# Substitutions in a minibinder against a Streptomyces DUF6188 protein

The target was a DUF6188 family protein from an unclassified Streptomyces, possibly a single domain of it.

Target sequence: MDEAVRQWRIDREGRRLPVTGLTVRQVRVDHRLTFLLGEAAADDAHDAEALLVVAATARLEGAEGPAATLVPGEQLVAPALALFGTVTTSAVARPDGHLVLEFSDGTRLTVAPDPGLDGRAWSVTDPRGNPLT

Starting minibinder, 74 residues: MEEELREAERLFEEGDLEAAFRRLARQLEELVGPAEFSFIDWEELFEEEEKRKFVRFLIEAVKVLMRKRRRRRR

Predicted complex (target, then binder):
């Protein structure tokens, strides 16, 4: 594959994150919102395969519920708990810095970039904190 | 389970934030278990407004999880 063609596609479409097919296994709430993504557990002793950290304002939009704005720094994140047990069906880091996830229940989570935030608006890592992309 | 939430809400409105927090944490453990949901320890919250915000979040979290649990029964 020509590197220029691959880079052009990323610049237009964004980068797909390797979390499709993973289940929301855990939710952690402190001053950030963290989702632990992993295989649908045949064995609950398995740790998460990926950590999604959301630090900036995000949007939940579902097929059936009212849209919700999530503000992790203010712990305004309760609607995100509905995602327990859902499966990630799409995960794209867009060129403009937005993160967009879709889930098996029809919910979409969008995290906006936040240049005023001290640190990253979102991250997707393995369980040891290494970037997946 | 709804009665426990109402008691926690009453404690919150009366300003007994620690009592509300501890009741809500127990309810959340019953709804999902500590392995599926974790949050700030009470001792890490210092300011009164910080405590109030977090207890308010816990109230809303219990409501979301109770609603989700009812849907699974259908």
């Amino acid at each position: 594959m020509d590197e220029a063609v691959r880079q052009w596609r990323i610049d237009r479409e964004g980068r797909r994150l390797p979390v499709t097919g993973l289940t929301v296994r855990q939710v952690r709430v402190d001053h950030r919102l963290t989702f632990l993504l992993g295989e649908a557990a045949a064995d609950d002793a398995h740790d998460a395969e990926a950590l999604l950290v959301v630090a900036a304002t995000a949007r939940l939009e579902g097929a059936e519920g009212p849209a919700a704005t999530l503000v992790p720094g203010e712990q305004l994140v309760a609607p995100a708990l509905a995602l327990f047990g859902t499966v990630t069906t799409s995960a794209v880091a867009r060129p403009d810095g937005h993160l967009v996830l879709e889930f098996s229940d029809g919910t979409r989570l969008t995290v906006a970039p936040d240049p005023g935030l001290d640190g990253r608006a979102w991250s997707v890592t393995d369980p040891r904190g290494n970037p997946l992309t | 389970m709804e009665e426990e939430l109402r008691e926690a809400e009453r404690l919150f409105e009366e300003g007994d934030l620690e009592a509300a927090f501890r009741r809500l944490a127990r309810q959340l453990e019953e709804l999902v278990g500590p392995a599926e949901f974790s949050f700030i320890d009470w001792e890490e919250l210092f300011e009164e407004e910080e405590k109030r915000k977090f207890v308010r979040f816990l109230i809303e979290a219990v409501k979301v999880l109770m609603r989700k649990r009812r849907r699974r029964r259908r």

The site on the target comprised a strand from Arg25 to Val29, a largely nonpolar helical patch (Val77, Ala78, Pro79, Leu81, Ala82), and loop residues including Asp30, His31, Glu74, Gln75 and Phe84. All structures and binding outcomes here were computed, not measured.

In the starting binder, the loop from Ala35 to Ile40 ran along the target strand, held by backbone hydrogen bonds. Helix 3 laid Phe57, Val64 and Leu65 on the nonpolar patch. Each mutant was made from the working design, the best one up to that point. Residues below belong to the binder unless marked as the target's.

## Val32Ile and Phe37Leu

This mutant was predicted to associate with the target more readily than the starting design. Ile32, in helix 2, reached target Phe84, which the shorter valine had not steadily touched. In the loop, Leu37 kept target Val27, Leu81 and Phe84 but gave up target Val29, which Phe54 picked up. The nonpolar side chains may have fitted together better, though neither substitution was tested alone. Both entered the working design.

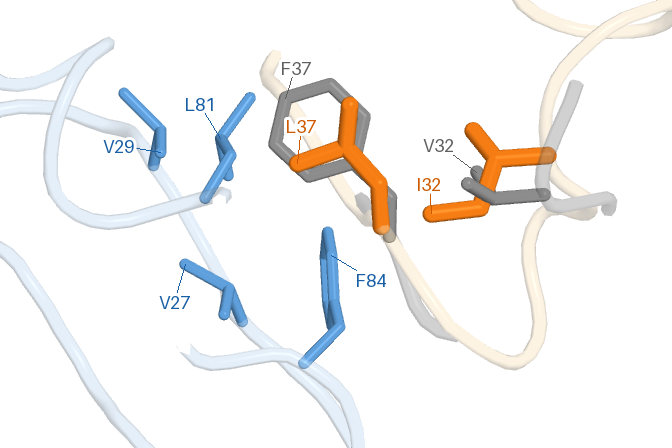
Val32Ile and Phe37Leu beside target Val27, Val29, Leu81 and Phe84, with old side chains gray, new ones orange and target residues blue. These views use one predicted model apiece and draw its polar contacts as dashes; the discussion ignores those that don't recur across predictions.

## Ala35Arg and Phe54Arg

This mutant was modelled as about as good a binder as the working design, which stayed unchanged. Arg35 kept the hydrogen bond to target Gln26, a backbone contact available to either residue. In helix 3, Arg54 lost the ring's packing on target Val29 and Asp30 but hydrogen-bonded to target Gln75, perhaps an even exchange.

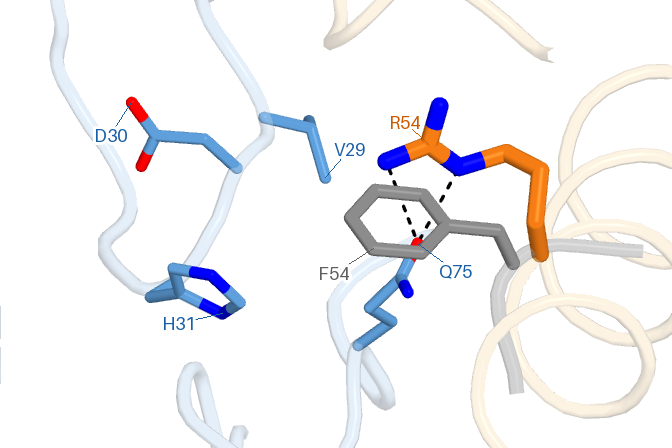
Phe54Arg beside target Val29, Asp30, His31 and Gln75.

## Glu36Val and Lys53Trp

Predicted binding strength shrank sharply for this mutant, and no reliable complex emerged. Glu36 had paired its backbone with target Val27, while Lys53 in helix 3 had formed a salt bridge with target Glu74. Tryptophan cannot replace that charge, a plausible cause, although the valine may have contributed.

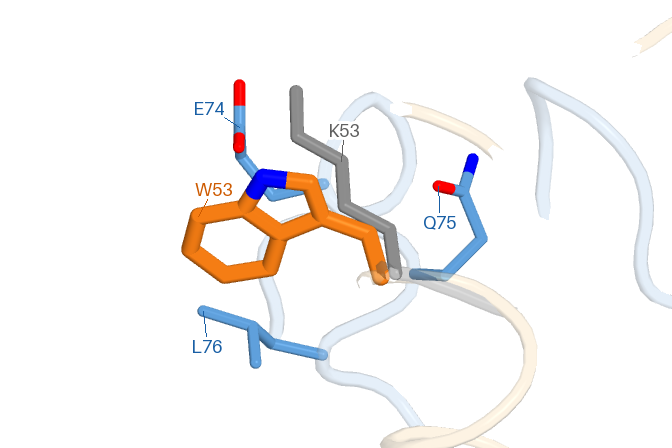
Lys53Trp overlaid on the earlier pose, near target Glu74, Gln75 and Leu76.

## Ile32Tyr and Glu36Asp

This mutant's computed affinity decreased. Both new side chains still lay against target Phe84, and Asp36 retained the backbone bond to target Val27. The contacts did not explain the decline.

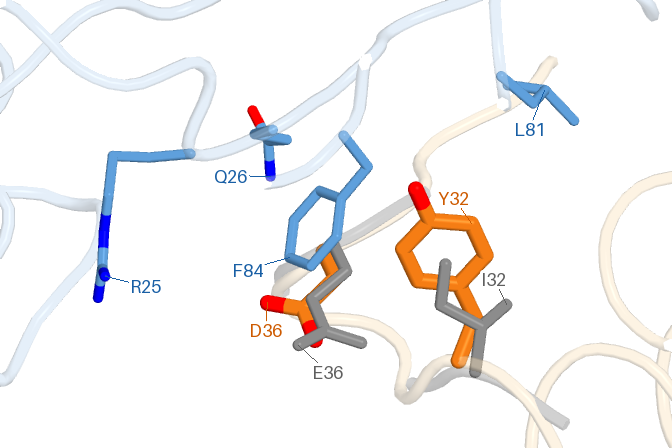
Ile32Tyr and Glu36Asp beside target Arg25, Gln26, Leu81 and Phe84.

## Ala35Leu and Glu36Asp

With these substitutions, expected affinity fell steeply, and the binder could not be placed with confidence. The original residues had bonded through their backbones to target Gln26 and Val27. Asp36 and the large Arg35 had each appeared in docked mutants, so a branched, nonpolar side chain at position 35 was the likelier problem.

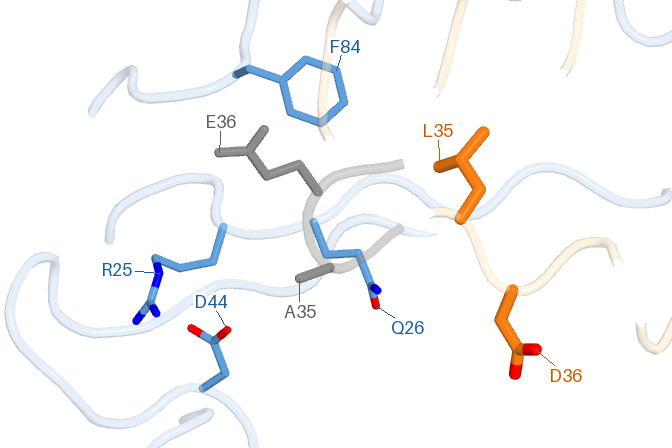
Ala35Leu and Glu36Asp overlaid on the earlier pose, near target Arg25, Gln26 and Phe84.

## Glu60Ser and Val64Asn

Following these helix 3 substitutions, modelled binding was severely impaired, leaving no dependable pose. Glu60 had only grazed target Ala78, whereas Val64 had nestled against target Ala78, Leu81 and Ala82. A polar amide there would probably lose its water without finding hydrogen-bond partners.

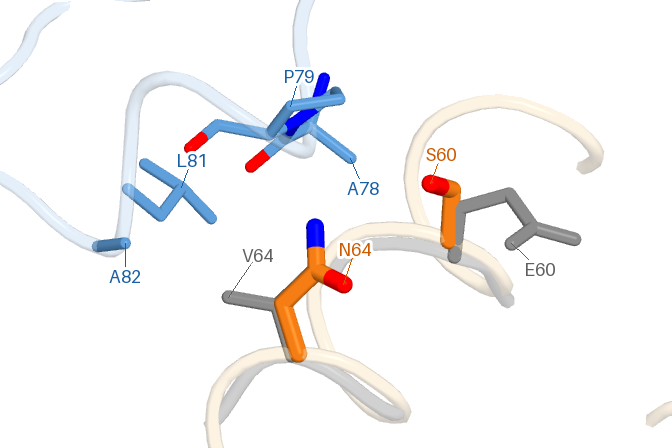
Glu60Ser and Val64Asn overlaid on the earlier pose, near target Ala78, Leu81 and Ala82.

## Glu36Asp and Ser38Ala

This mutant was predicted to associate about as readily as the working design and was not adopted. Ala38 lost serine's contact with target Arg28, but the backbone bonds to target Val27 and Val29 survived. Asp36 appeared tolerable here, which pointed toward Tyr32 and Leu35 in the earlier losses.

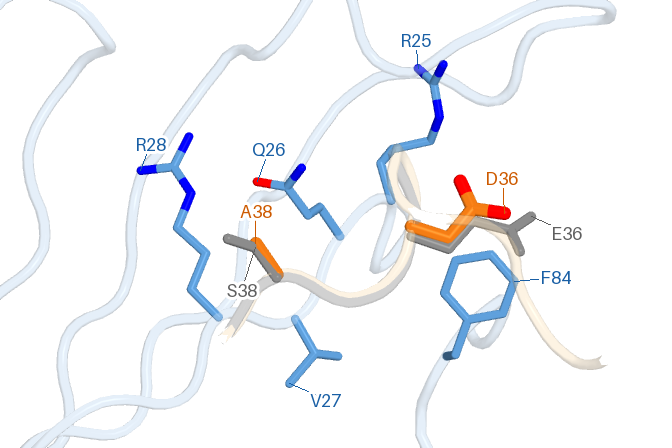
Glu36Asp and Ser38Ala beside target Gln26, Val27, Arg28 and Phe84.

## Pro34Thr and Lys53Tyr

In the prediction, this mutant was a far worse binder than the working design. Tyr53 merely brushed target Glu74 and Gln75, and the salt bridge was gone. Thr34 lost proline's slight contact with target Gln26, and Leu37 came off target Leu81. The missing charge was again a suspect, as was a more flexible loop.

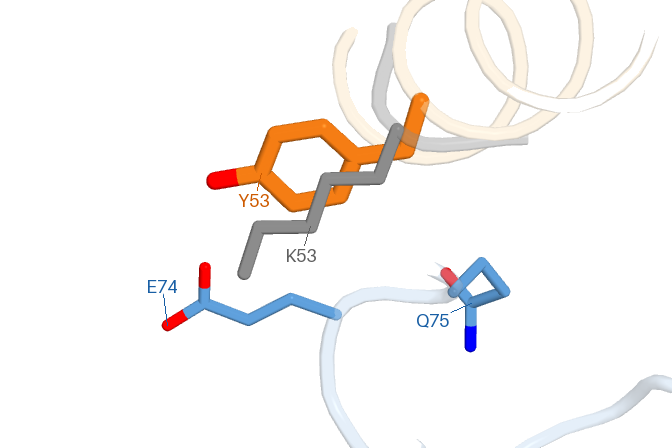
Lys53Tyr beside target Glu74 and Gln75.

## Glu60Gly and Val64Ala

Computed binding strength dropped greatly for this mutant, and its placement became uncertain. Alanine would cover less of target Ala78, Leu81 and Ala82 than valine had. Glycine, although at the fringe of the interface, may also have destabilized helix 3.

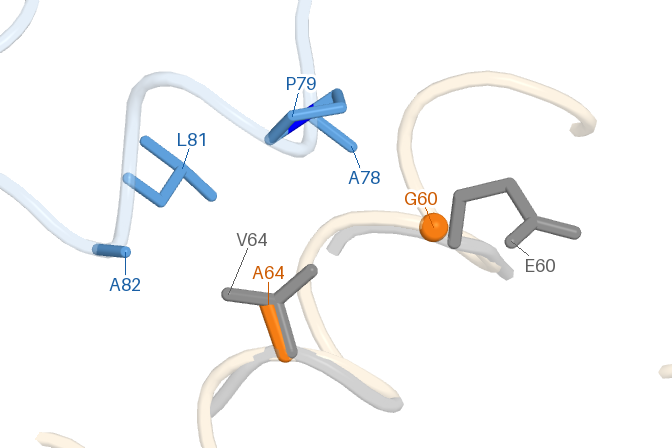
Glu60Gly and Val64Ala overlaid on the earlier pose, near target Ala78, Leu81 and Ala82.

## Phe57Leu and Val64Leu

This mutant's predicted affinity decreased sharply, with no trustworthy complex. Phe57 had spanned target Val29, Val77, Ala78 and Leu81, adjoining the surface under Val64. Both replacements were nonpolar, suggesting that the patch required a matching shape as well as hydrophobicity.

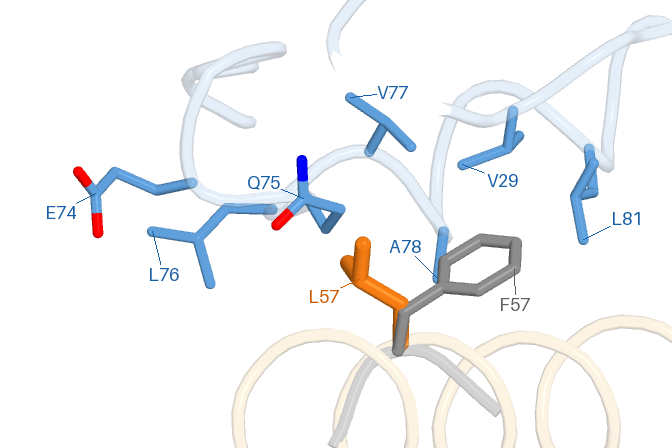
Phe57Leu overlaid on the earlier pose, near target Val29, Val77, Ala78 and Leu81.

## Arg56Gln and Ala61Glu

As a result of these helix 3 substitutions, modelled affinity plunged, and no convincing pose remained. Arg56 had made no lasting target contact, but Ala61 had lightly touched target Ala78 and Leu81. Glutamate probably brought unwelcome bulk and charge to that nonpolar surface.

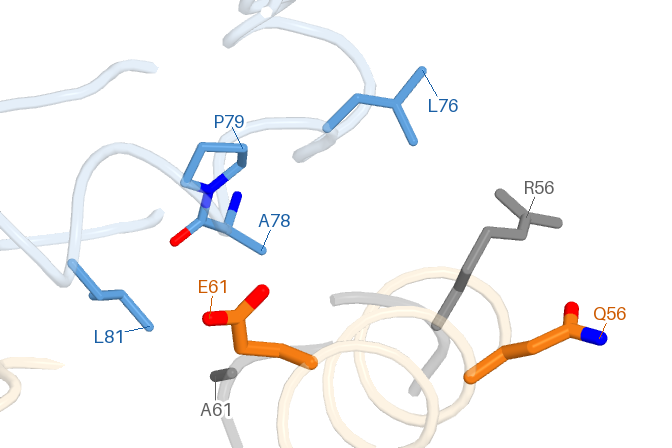
Arg56Gln and Ala61Glu with target Leu76, Ala78, Pro79 and Leu81.

## Glu50Gln and Phe57Gly

Following these substitutions, the complex showed impaired predicted binding, and the binder shifted. Without a ring, Gly57 only skimmed target Ala78 and Pro79. In helix 3, Gln50 exchanged a hydrogen bond to target His31 for bonds to target Gln75 and the backbone of target Glu74, while Lys53 lost its salt bridge. The new contacts apparently did not repay those losses.

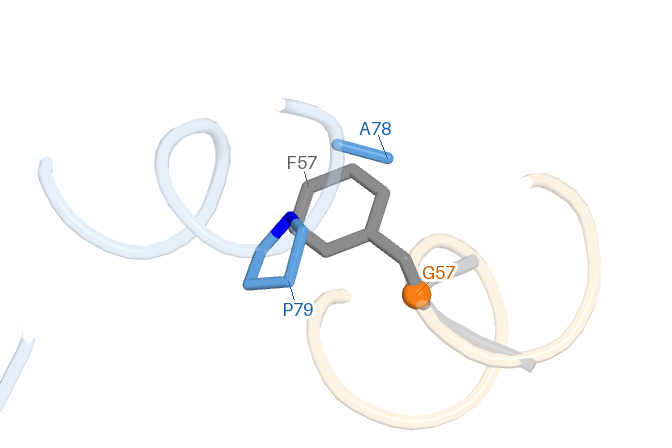
Phe57Gly near target Ala78 and Pro79, with the old binder overlaid on the new pose.

## Glu36Arg and Ser38Ile

This mutant was predicted to associate more readily than the working design. Both positions kept their backbone bonds to the target strand, and Arg36 still rested on target Phe84. Ile38 lay across target Gln26 and Arg28, where serine had met only the latter. Isoleucine favors extended backbones and offers more packing surface, which may have helped, but its effect was not separated from the arginine's. Both substitutions were carried forward.

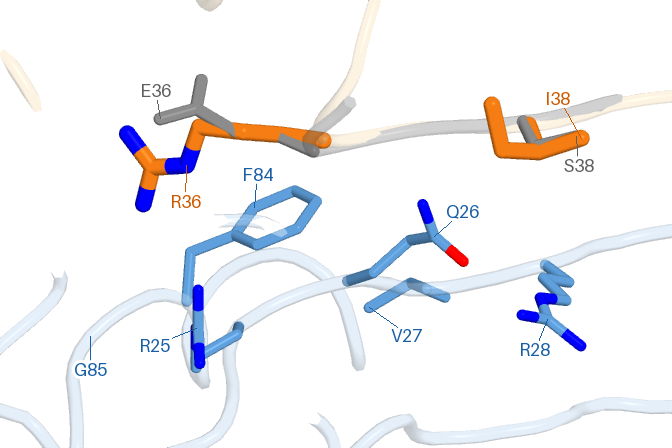
Glu36Arg and Ser38Ile beside target Gln26, Val27, Arg28 and Phe84.

## Ala35Val and Phe57Tyr

This mutant was computed to be a much worse binder than the working design and could not be reliably docked. Tyrosine added a hydroxyl to a ring that had sat among target Val29, Val77, Ala78 and Leu81. Valine, like leucine earlier, put a branched nonpolar group where the backbone had bonded to target Gln26. Either could have been responsible.

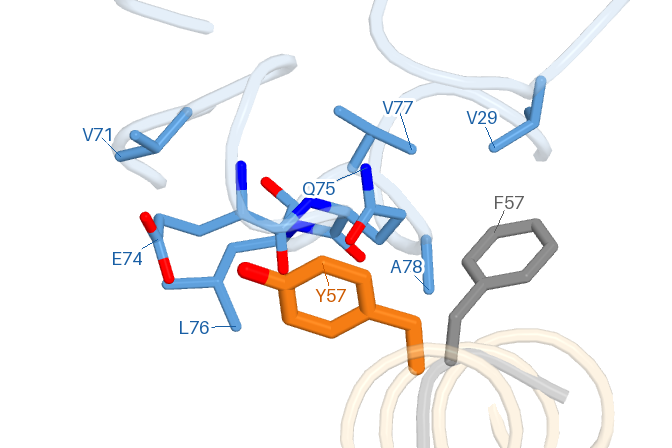
Phe57Tyr overlaid on the earlier pose, near target Val29, Val77 and Ala78.

## Ile40Pro and Phe54Met

Predicted binding strength grew for this mutant, which became the working design. Pro40, like isoleucine, made only glancing contacts. Met54 touched target Val29 and Gln75 more lightly than phenylalanine had. Elsewhere, Arg36 gained a hydrogen bond to the backbone of target Arg25, and Glu50 lost its bond to target His31. These contacts did not clearly explain the gain, though proline may have stiffened the loop.

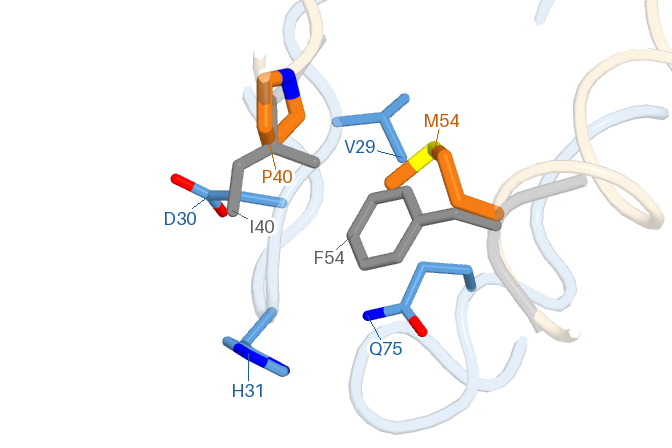
Ile40Pro and Phe54Met beside target Val29, Asp30, His31 and Gln75.

## Pro40Trp and Arg71Trp

This mutant's expected affinity was roughly maintained, and the working design was retained. Trp40 spread over target Asp30, His31 and Gln75, while Trp71 in helix 3 gave up arginine's salt bridge with target Glu64. The gain and loss may have cancelled, or both may have mattered little.

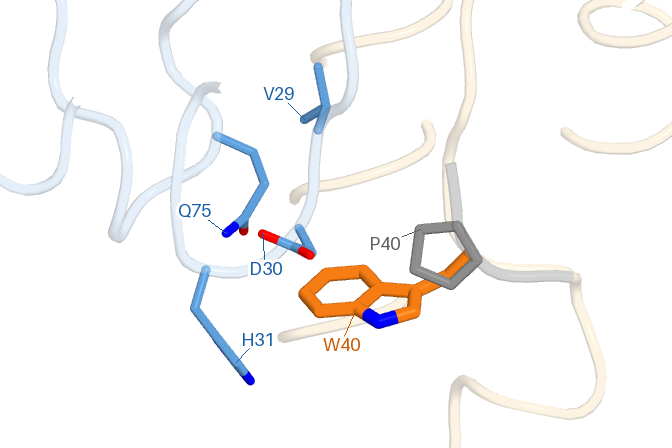
Pro40Trp beside target Val29, Asp30, His31 and Gln75.

## Leu37Phe and Phe57Tyr

With this pair, predicted affinity fell far below that of the working design, and no credible pose was found. Leu37 had contacted target Val27 and Leu81, but phenylalanine there had allowed the starting design to dock. Tyr57 had now featured in two severe losses, suggesting that the nonpolar patch accommodated its hydroxyl poorly.

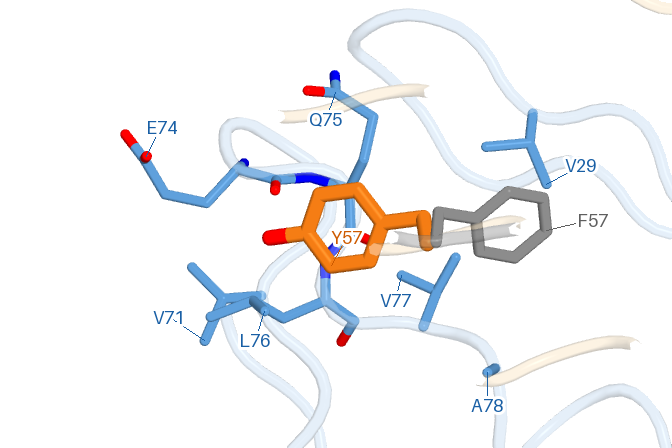
Phe57Tyr overlaid on the earlier pose, near target Val29, Gln75, Val77 and Ala78.

## The final design

The best design combined Val32Ile, Glu36Arg, Phe37Leu, Ser38Ile, Ile40Pro and Phe54Met. It was predicted to bind far better than the start, with a confidently modelled interface.

Final sequence: MEEELREAERLFEEGDLEAAFRRLARQLEELIGPARLIFPDWEELFEEEEKRKMVRFLIEAVKVLMRKRRRRRR

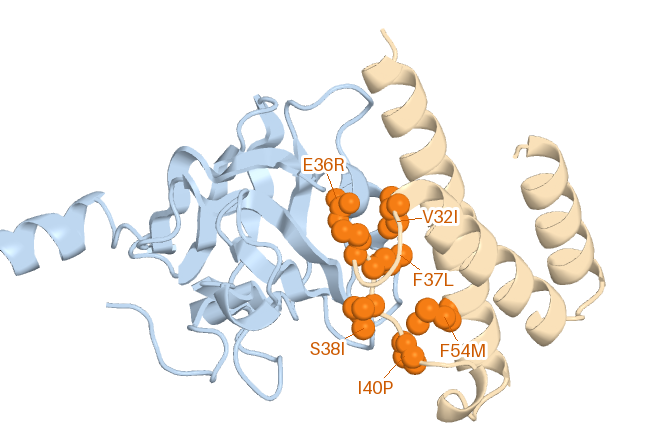
The final complex, with the target pale blue, the binder pale orange and the substituted side chains as orange spheres.

## What the target wanted from a binder

The predictions favored a loop whose backbone paired with target Val27 and Val29 through positions 36 and 38, best with arginine and isoleucine there. Aliphatic side chains supported it, with Ile32 on target Phe84 and Leu37 on target Val27 and Leu81. Positions 40 and 54 tolerated variety, with proline and methionine the retained pair.

On helix 3, the predictions favored Phe57, a small Ala61 and Val64 over the nonpolar patch, plus a positive Lys53 opposite target Glu74. Leu65 and Lys68 also met the target around its Phe84 but were never varied.

Because substitutions came in pairs, individual blame remained an inference. The predictions argued against branched nonpolar residues at 35, aromatics at 53, tyrosine at 32, a bulky charged residue at 61, and changes to the size or polarity of Phe57 and Val64.